Q: What surface of the target does the binder cover?

A: Mostly strands and neighbouring loops, where aromatic side chains sit among charged ones. The target is a cupin type-2 domain-containing protein from Pseudomonadota, possibly just one domain of it. All structures here are computed, as is every verdict on whether binding rises, falls or holds.

Q: The target sequence is MANNPPIIHIDAIERTAFGQGDEFAARLGRLGPVLGMEKLGCTLVELEPGKKAWPYHLHYGAEELFIILAGSGSLRYDDTQHAIKAGDIIFTPPGENTAHQIINTSNALLRYLALSSMESPELCYYPDSGKYGAYSFMPGAPRKAFIAHEDSAAQYWDGELL

The starting binder, a 75-residue minibinder, is MSKVKEIASSSDFQELLDALREIKDSDKAPYTLKVGDVELKFKSKKEAKDFVNFEVLDYYKDDHHMMIMISDAIR

Computed backbone of the complex, before any changes:
Amino acid sequence: MANNPPIIHIDAIERTAFGQGDEFAARLGRLGPVLGMEKLGCTLVELEPGKKAWPYHLHYGAEELFIILAGSGSLRYDDTQHAIKAGDIIFTPPGENTAHQIINTSNALLRYLALSSMESPELCYYPDSGKYGAYSFMPGAPRKAFIAHEDSAAQYWDGELL
Amino acid sequence: MSKVKEIASSSDFQELLDALREIKDSDKAPYTLKVGDVELKFKSKKEAKDFVNFEVLDYYKDDHHMMIMISDAIR
Repeated sequence: MANNPPIIHIDAIERTAFGQGDEFAARLGRLGPVLGMEKLGCTLVELEPGKKAWPYHLHYGAEELFIILAGSGSLRYDDTQHAIKAGDIIFTPPGENTAHQIINTSNALLRYLALSSMESPELCYYPDSGKYGAYSFMPGAPRKAFIAHEDSAAQYWDGELL
Repeated sequence: MSKVKEIASSSDFQELLDALREIKDSDKAPYTLKVGDVELKFKSKKEAKDFVNFEVLDYYKDDHHMMIMISDAIR
């Protein structure tokens, strides 16, 4: 993989379909594996009218940045809707009250870049479904990822006593 | 090209998830991951989970949504 220039044009990014059901559908172009990114994540996202890519969620570690390239839509941020359009830049800090979701509420294609700091370990929360997600990609160790309902918590000493 | 890169370029993401679930649900060795142009056989579920945890999740580490879905599929 050695001598490729550090350049890829948006039109050359291979898209892959991602989604579930009627409302979650996106074409995603992941730049990380293409460019060998280790600290930043960057994904090209294309949403047809009415669609969203990911559930409404927040991170406790990662910063995320969204750059709207074409079209318009809505940002749900801390349960408030905000109109967004090409040229807008959205920053979502980590922590409470920063949950976010981009929705194509228009009649045309919405295209944007989704950037993140790649945090490990990480904890995230999904307010609509009451779930925590956690993951880790520490060098030299197996990667971990899971998701669980917040009300499925175990008692501290369960399984630790004879 | 790594085996995971070959999987990603010759299949879609749902096909990978379905193949991992098939291993999770299987009762007998060898456990076969057959996705796109790639076929891998594992002697144990542990060997398959190690491939996921060391290679597959590393390839998808830039997308925590995909990492979570992959981990759930083989759990």

Is it worth giving the binder asparagine in place of both Gln14 and Asp27, and tyrosine in place of Phe54?

A: Not for binding; no change is expected. Asn14 adds a hydrogen bond to the backbone of target Gly19, while Tyr54 keeps target Pro142 but loses Ala141. Position 27 stays off the interface. The starting design remains the baseline for comparison.

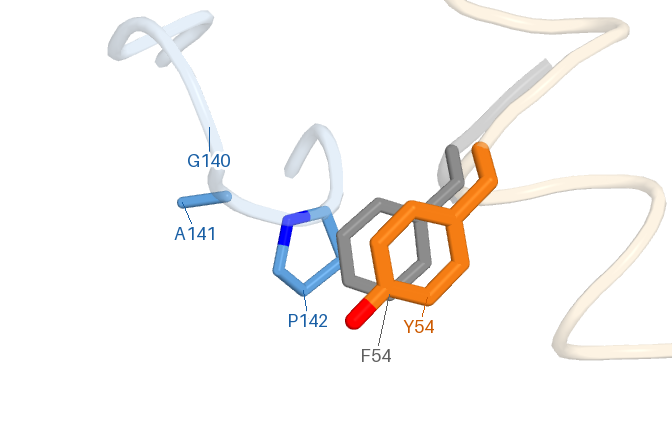
Tyrosine in place of Phe54 near target Ala141 and Pro142, with the old side chain gray, the new orange and target residues blue. Here and below, any dashes link polar atoms that lie close in one sampled model; the text goes by what most predictions agree on, which may be fewer bonds.

Q: Do methionine in place of Phe13, phenylalanine in place of Leu57 and valine in place of Tyr60 strengthen binding?

A: No, predicted binding is far weaker. The originals rest against target Phe18, Arg143 and Arg30, respectively. The variant cannot be placed reliably, so its contacts offer no explanation.

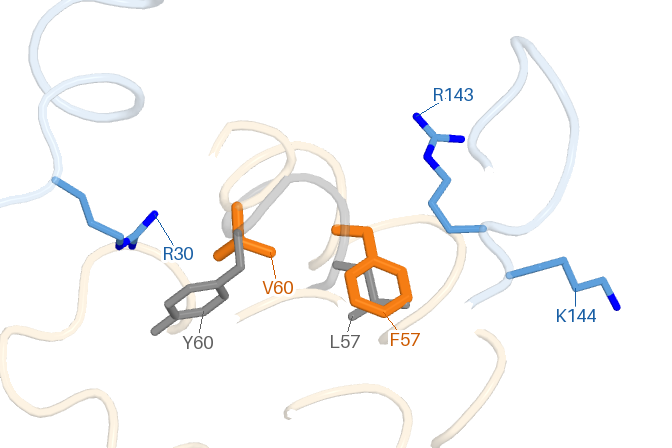
Phenylalanine in place of Leu57 and valine in place of Tyr60, with target Arg30 and Arg143.

Q: With aspartate in place of Asn53, tyrosine in place of Phe54 and alanine in place of Met67, how does the binder compare?

A: It should bind comparably. Positions 53 and 54 keep their contacts, including a backbone hydrogen bond from 53 to target Arg143. Ala67 still touches target Tyr135, and losing Phe137 appears tolerable.

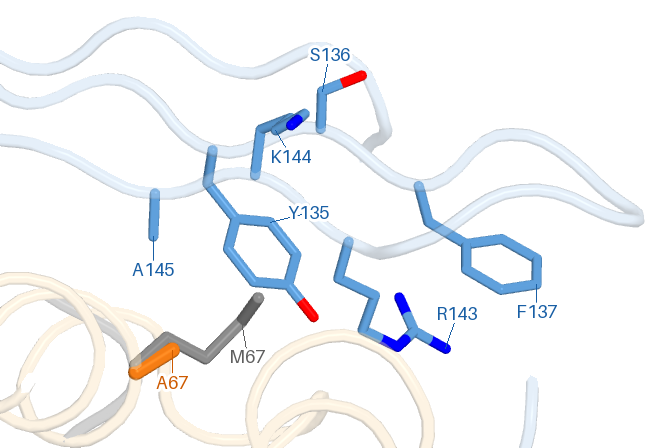
Alanine in place of Met67, with target Tyr135 and Phe137.

Q: Might lysine in place of Ser9, isoleucine in place of His64 and valine in place of Ile68 weaken binding?

A: No; it should bind better, and this becomes the baseline. Ile64 trades target His59 for Glu122 and Cys124, keeping Tyr135. Val68 touches target Phe146 as well as Ile147, and binder His65 gains a hydrogen bond to target Tyr126. Position 9 makes no lasting contact, so a closer nonpolar fit along the binder's fourth helix is plausible.

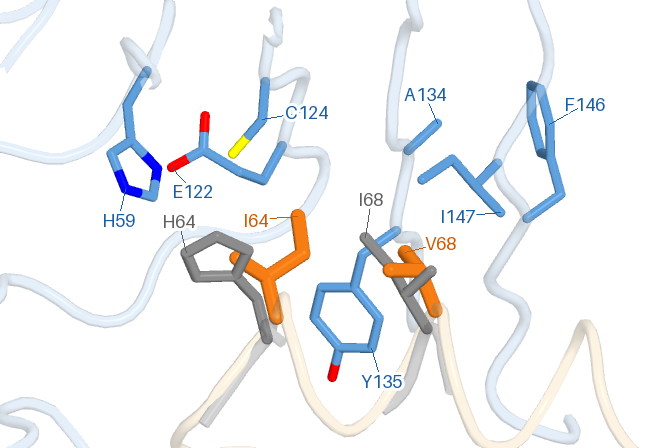
Isoleucine in place of His64 and valine in place of Ile68, with target Cys124, Tyr135 and Ile147.

Q: Is it worth putting alanine in place of both Ile64 and Val68, and isoleucine in place of Met69?

A: Probably not; binding is predicted to fall. Ala64 loses target Glu122 and Cys124, Ala68 loses Phe146, and binder His65 lets go of target Tyr126. Ile69 still meets target Phe18. The alanines may be too small to fill this surface.

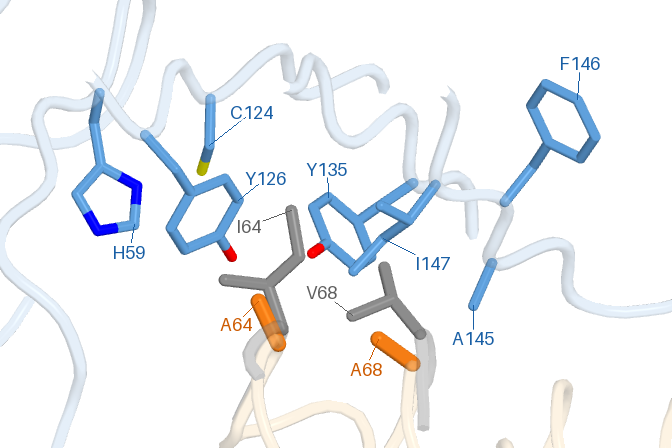
Alanine in place of Ile64 and Val68, with target Cys124, Tyr135 and Phe146.

Q: Do serine in place of Asp12, lysine in place of Glu22 and alanine in place of Met67 help?

A: No, modelled binding stays about the same. Positions 12 and 22 have no stable partner, and alanine preserves the contact with target Tyr135, again suggesting that position 67 needs little bulk.

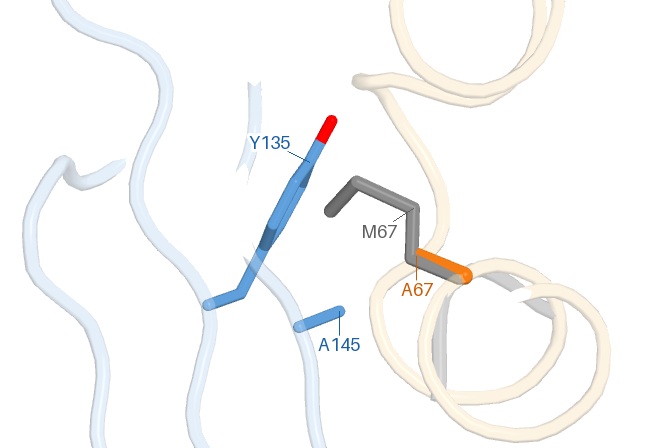
Alanine in place of Met67, with target Tyr135 and Ala145.

Q: How does the binder fare with glutamate in place of Lys61, isoleucine in place of Val68 and glycine in place of Ser71?

A: Worse than the baseline, by prediction. Glu61 swaps a salt bridge with target Glu38 for one with Arg143. Ile68 loses target Phe146, and Gly71, lacking a hydroxyl, loses the hydrogen bond to the backbone of target Ala145. Glycine also tends to destabilize helices.

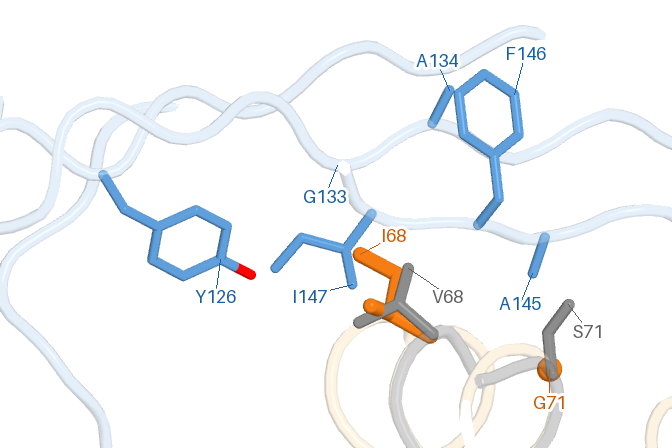
Isoleucine in place of Val68 and glycine in place of Ser71, with target Ala145 and Phe146.

Q: Might serine in place of Asp58, glutamate in place of Asp62 and threonine in place of Val68 bind more poorly?

A: Yes, poorer binding is expected. Glu62 keeps the salt bridge to target Arg30, but neutral Ser58 cannot form one with Arg143. Thr68 hydrogen-bonds to target Tyr135 while losing Phe146, and binder His65 loses target Tyr126.

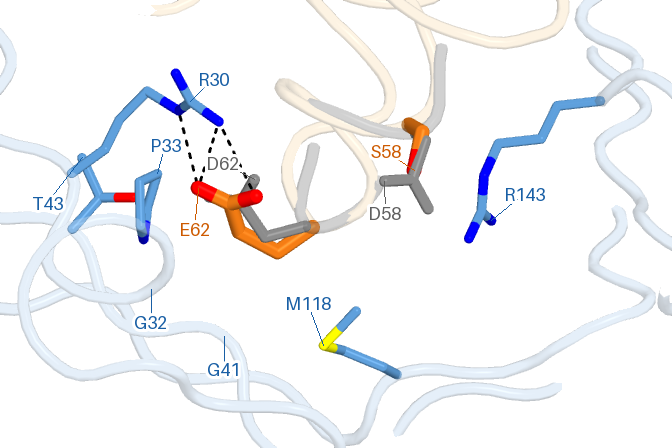
Glutamate in place of Asp62 and serine in place of Asp58, with target Arg30 and Arg143.

Q: Is there value in arginine in place of Phe13, and methionine in place of both Phe54 and Val68?

A: Probably not; a large drop is predicted. Arg13 still touches target Phe18 but brings positive charge near Arg30, which may repel it. Met54 loses target Ala141. The longer Met68 shifts from target Ile147 toward Gly133, Ala134 and Tyr135, and binder His65 again loses target Tyr126.

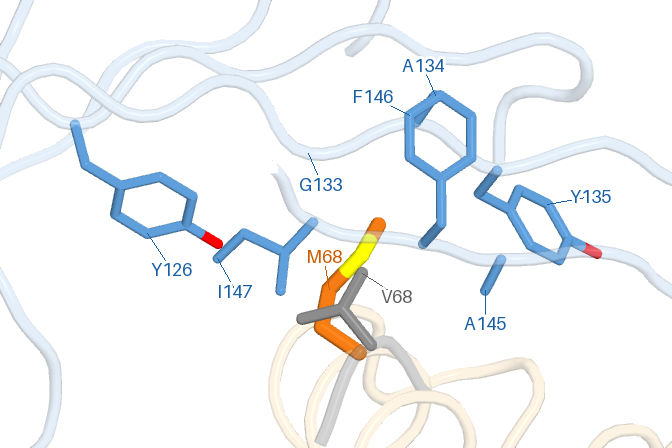
Methionine in place of Val68, with target Gly133, Tyr135 and Ile147.

Q: Do asparagine in place of Gln14, aspartate in place of Asn53 and tyrosine in place of Phe54 strengthen binding?

A: Yes, predicted binding improves, making this the baseline. Asn14 hydrogen-bonds to the backbone of target Gly19, which glutamine only grazed, and binder residues 10 to 12 settle against target Thr16 and Ala17. Asp53 keeps its backbone bond to target Arg143; Tyr54 loses target Ala141. Each substitution appeared earlier without a gain, so the combination or its background may matter.

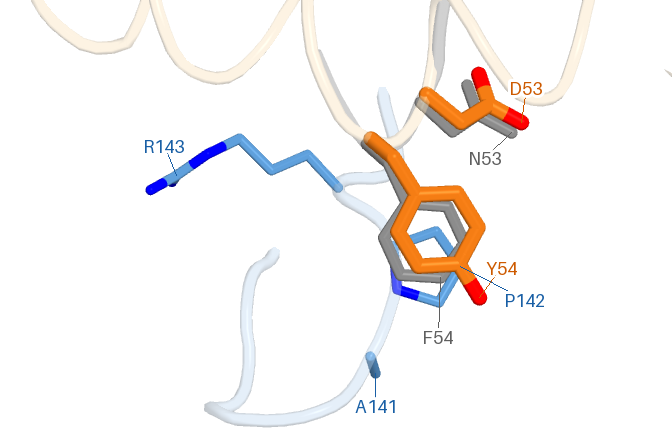
Tyrosine in place of Phe54 and aspartate in place of Asn53, with target Pro142 and Arg143.

Q: Where do lysine in place of Tyr60, isoleucine in place of Val68 and asparagine in place of Asp72 leave the binder?

A: Far below the baseline in predicted binding. An aromatic residue lying against target Arg30 gives way to a like charge. Ile68 again loses target Phe146, Asn72 gives up a marginal touch on Ile147, and backbone bonds to target Thr16 and Ala17 are lost.

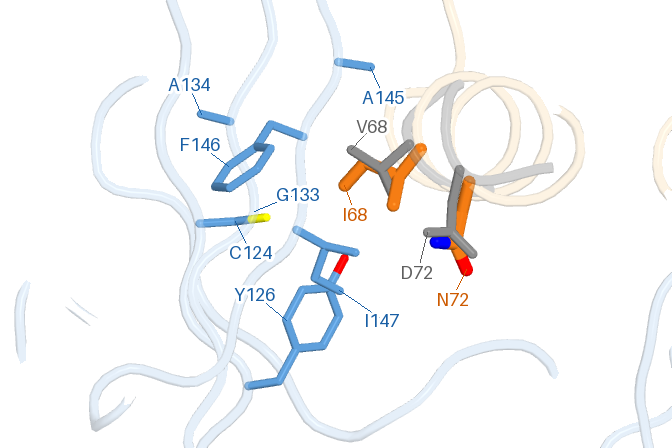
Isoleucine in place of Val68 and asparagine in place of Asp72, with target Phe146 and Ile147.

Q: Might arginine in place of Tyr59, asparagine in place of Met66 and alanine in place of Val68 weaken binding?

A: Yes, much poorer binding is expected. Arg59 keeps its backbone bond to target Arg30 but loses Pro33, Asn66 loses Arg30, and Ala68 reaches only target Tyr135. The loss of nonpolar packing is a likely contributor.

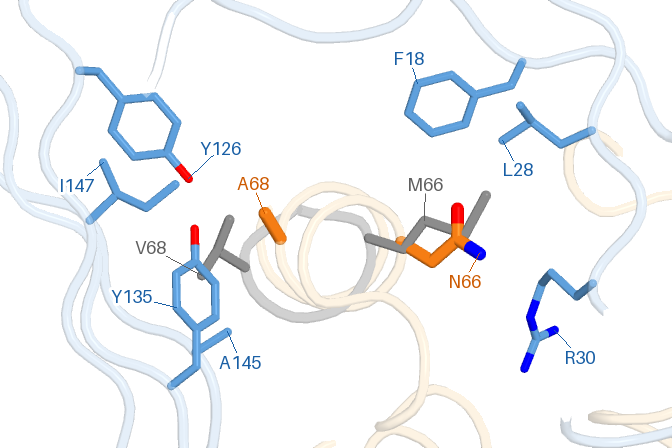
Alanine in place of Val68 and asparagine in place of Met66, with target Arg30, Tyr135 and Ile147.

Q: Are phenylalanine in place of Asp12, glutamine in place of Phe13 and glutamate in place of Tyr60 worthwhile?

A: Probably not; binding is predicted to fall sharply. The aromatic partners of target Phe18 and Arg30 are both removed, but with no trustworthy model of the complex, the cause stays uncertain.

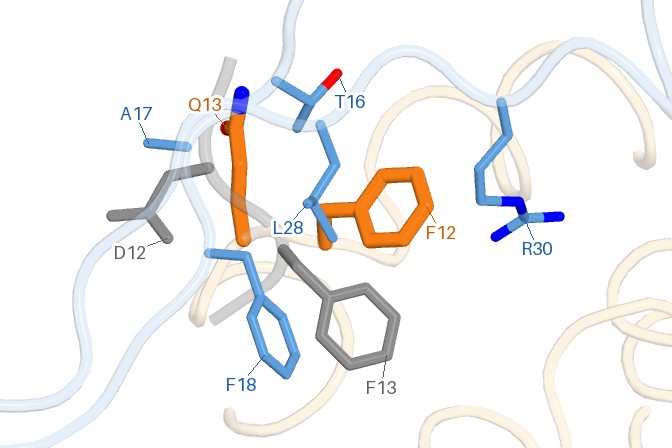
Glutamine in place of Phe13 and phenylalanine in place of Asp12, with target Ala17 and Phe18.

Q: Do asparagine in place of Asp12, glutamate in place of Asp58 and lysine in place of Met69 help?

A: No, computed binding is much weaker. Glu58 keeps the salt bridge to target Arg143, but Asn12 leaves Ala17. Lys69 stays on target Phe18 and bonds to the Gly19 backbone, while binder Asn14 loses that partner. Backbone bonds to target Ala17 also vanish, suggesting this stretch is dislodged.

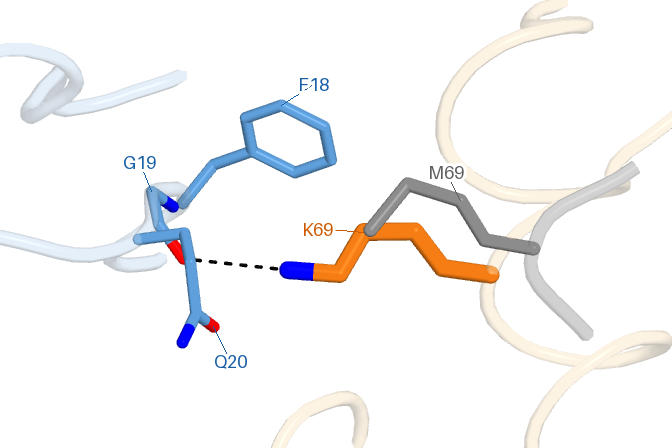
Lysine in place of Met69, with target Phe18 and Gly19.

Q: How does a design with aspartate in place of Lys5, phenylalanine in place of Tyr54 and glutamate in place of Ser71 compare?

A: It is predicted to bind far worse. Phe54 regains target Ala141, but Glu71 cannot donate serine's hydrogen bond to the Ala145 backbone. Position 5 stays off the interface. Binder residues 10 to 12 lose their hold on target Thr16 and Ala17, for no evident reason.

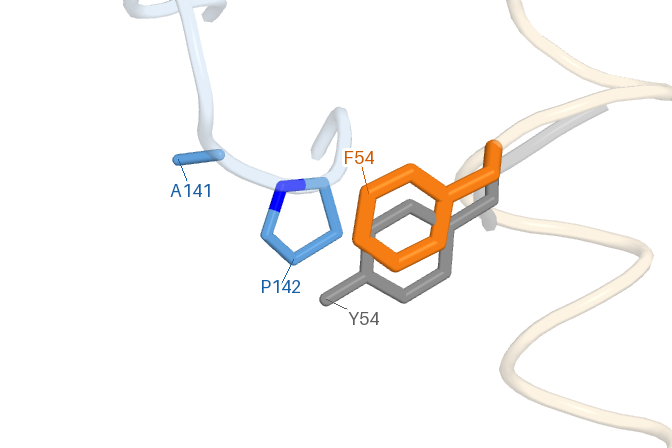
Phenylalanine in place of Tyr54, with target Ala141 and Pro142.

Q: Might methionine in place of Phe13, asparagine in place of Asp58 and tyrosine in place of Asp62 bind more poorly?

A: Yes, a large loss is expected. Positions 58 and 62 forfeit their salt bridges to target Arg143 and Arg30. Asn58 keeps a hydrogen bond there and binder Asp63 takes up target Arg30, apparently without compensating. Met13 keeps target Phe18 but loses its backbone bond to Ala17.

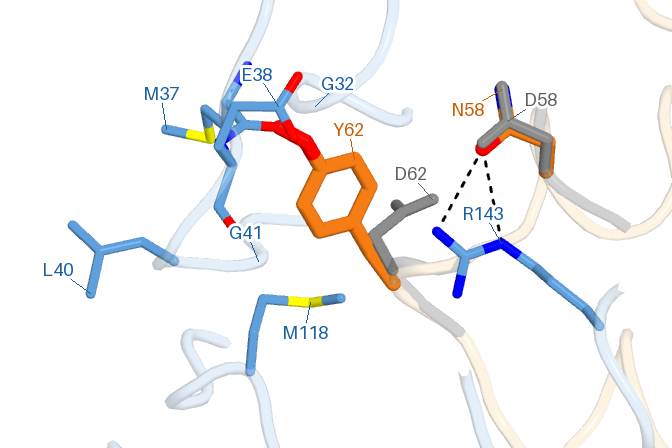
Tyrosine in place of Asp62 and asparagine in place of Asp58, with target Gly41, Met118 and Arg143.

Q: Is it worth trying asparagine in place of Ser11, leucine in place of Tyr59 and tyrosine in place of Lys61?

A: Not for binding; little change is predicted. Asn11 and Leu59 keep their backbone bonds to target Ala17 and Arg30. Tyr61 gives up the salt bridge to target Glu38, but bonds to the Gly32 and Met37 backbones and covers Pro33, which Leu59 leaves. These exchanges may cancel.

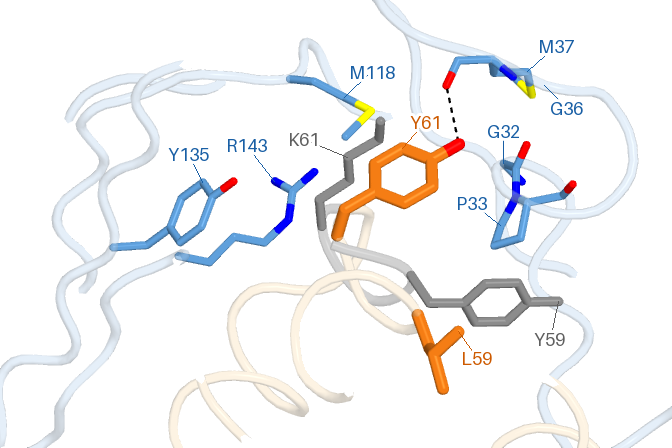
Tyrosine in place of Lys61 and leucine in place of Tyr59, with target Gly32, Pro33 and Met37.

Q: Do glutamate in place of Asp53, asparagine in place of Asp62 and tyrosine in place of Met67 strengthen binding?

A: No, predicted binding is far weaker. Glu53 adds target Pro142, and Tyr67 adds Ser136, Arg143 and Ala145. However, Asn62 trades the salt bridge to target Arg30 for backbone bonds to Met37 and Leu40, and binder Val68 loses target Phe146. New contacts need not repay lost ones.

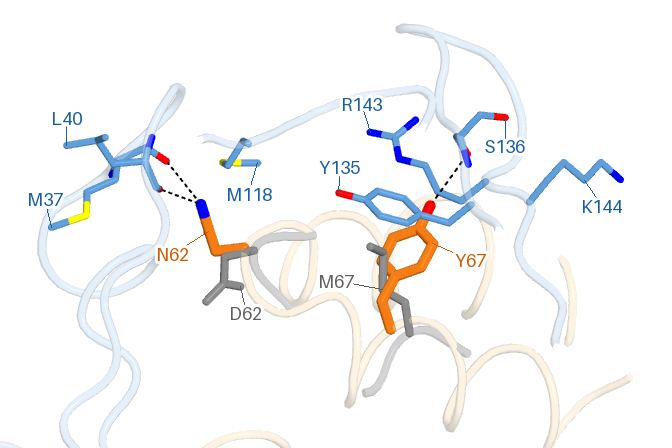
Asparagine in place of Asp62 and tyrosine in place of Met67, with target Met37, Leu40 and Tyr135.

Q: Which design comes out best?

A: The one carrying Lys9, Asn14, Asp53, Tyr54, Ile64 and Val68. It has a confidently modelled interface and is predicted to bind far better than the start: MSKVKEIAKSSDFNELLDALREIKDSDKAPYTLKVGDVELKFKSKKEAKDFVDYEVLDYYKDDIHMMVMISDAIR

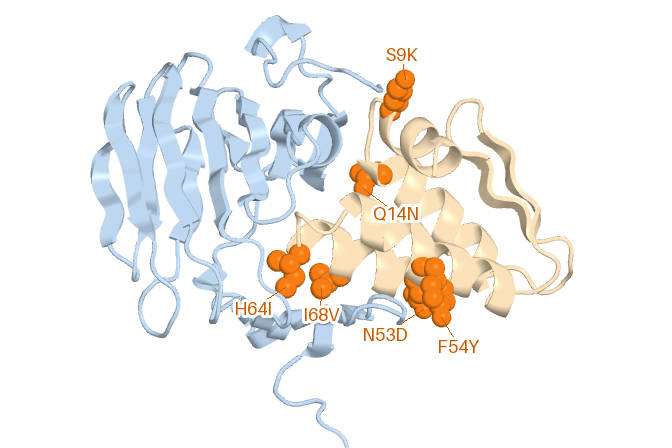
The final complex, target pale blue and binder pale orange, with side chains that differ from the start as orange spheres.

Q: What does this target want from a binder?

A: The predictions favor branched nonpolar residues on the binder's fourth helix: Ile64 against target Tyr135, and Val68 against target Phe146 and Ile147. Nearby, they favor binder His65 bonding to target Tyr126, and Ser71 to the backbone of target Ala145. Target Phe18 suits binder Phe13, Met66 and Met69, with binder residues 10 to 14 hydrogen-bonded along that strand. Target Arg143 and Arg30 suit aspartates at binder positions 58 and 62, with binder Tyr60 lying against the latter arginine.

Binder positions 59 and 61 tolerate leucine and tyrosine together, and 67 tolerates alanine. The predictions disfavor neutralizing either aspartate, putting positive charge at 13 or 60, and making Val68 smaller, larger or polar. Since substitutions always come in groups, each single preference remains an inference.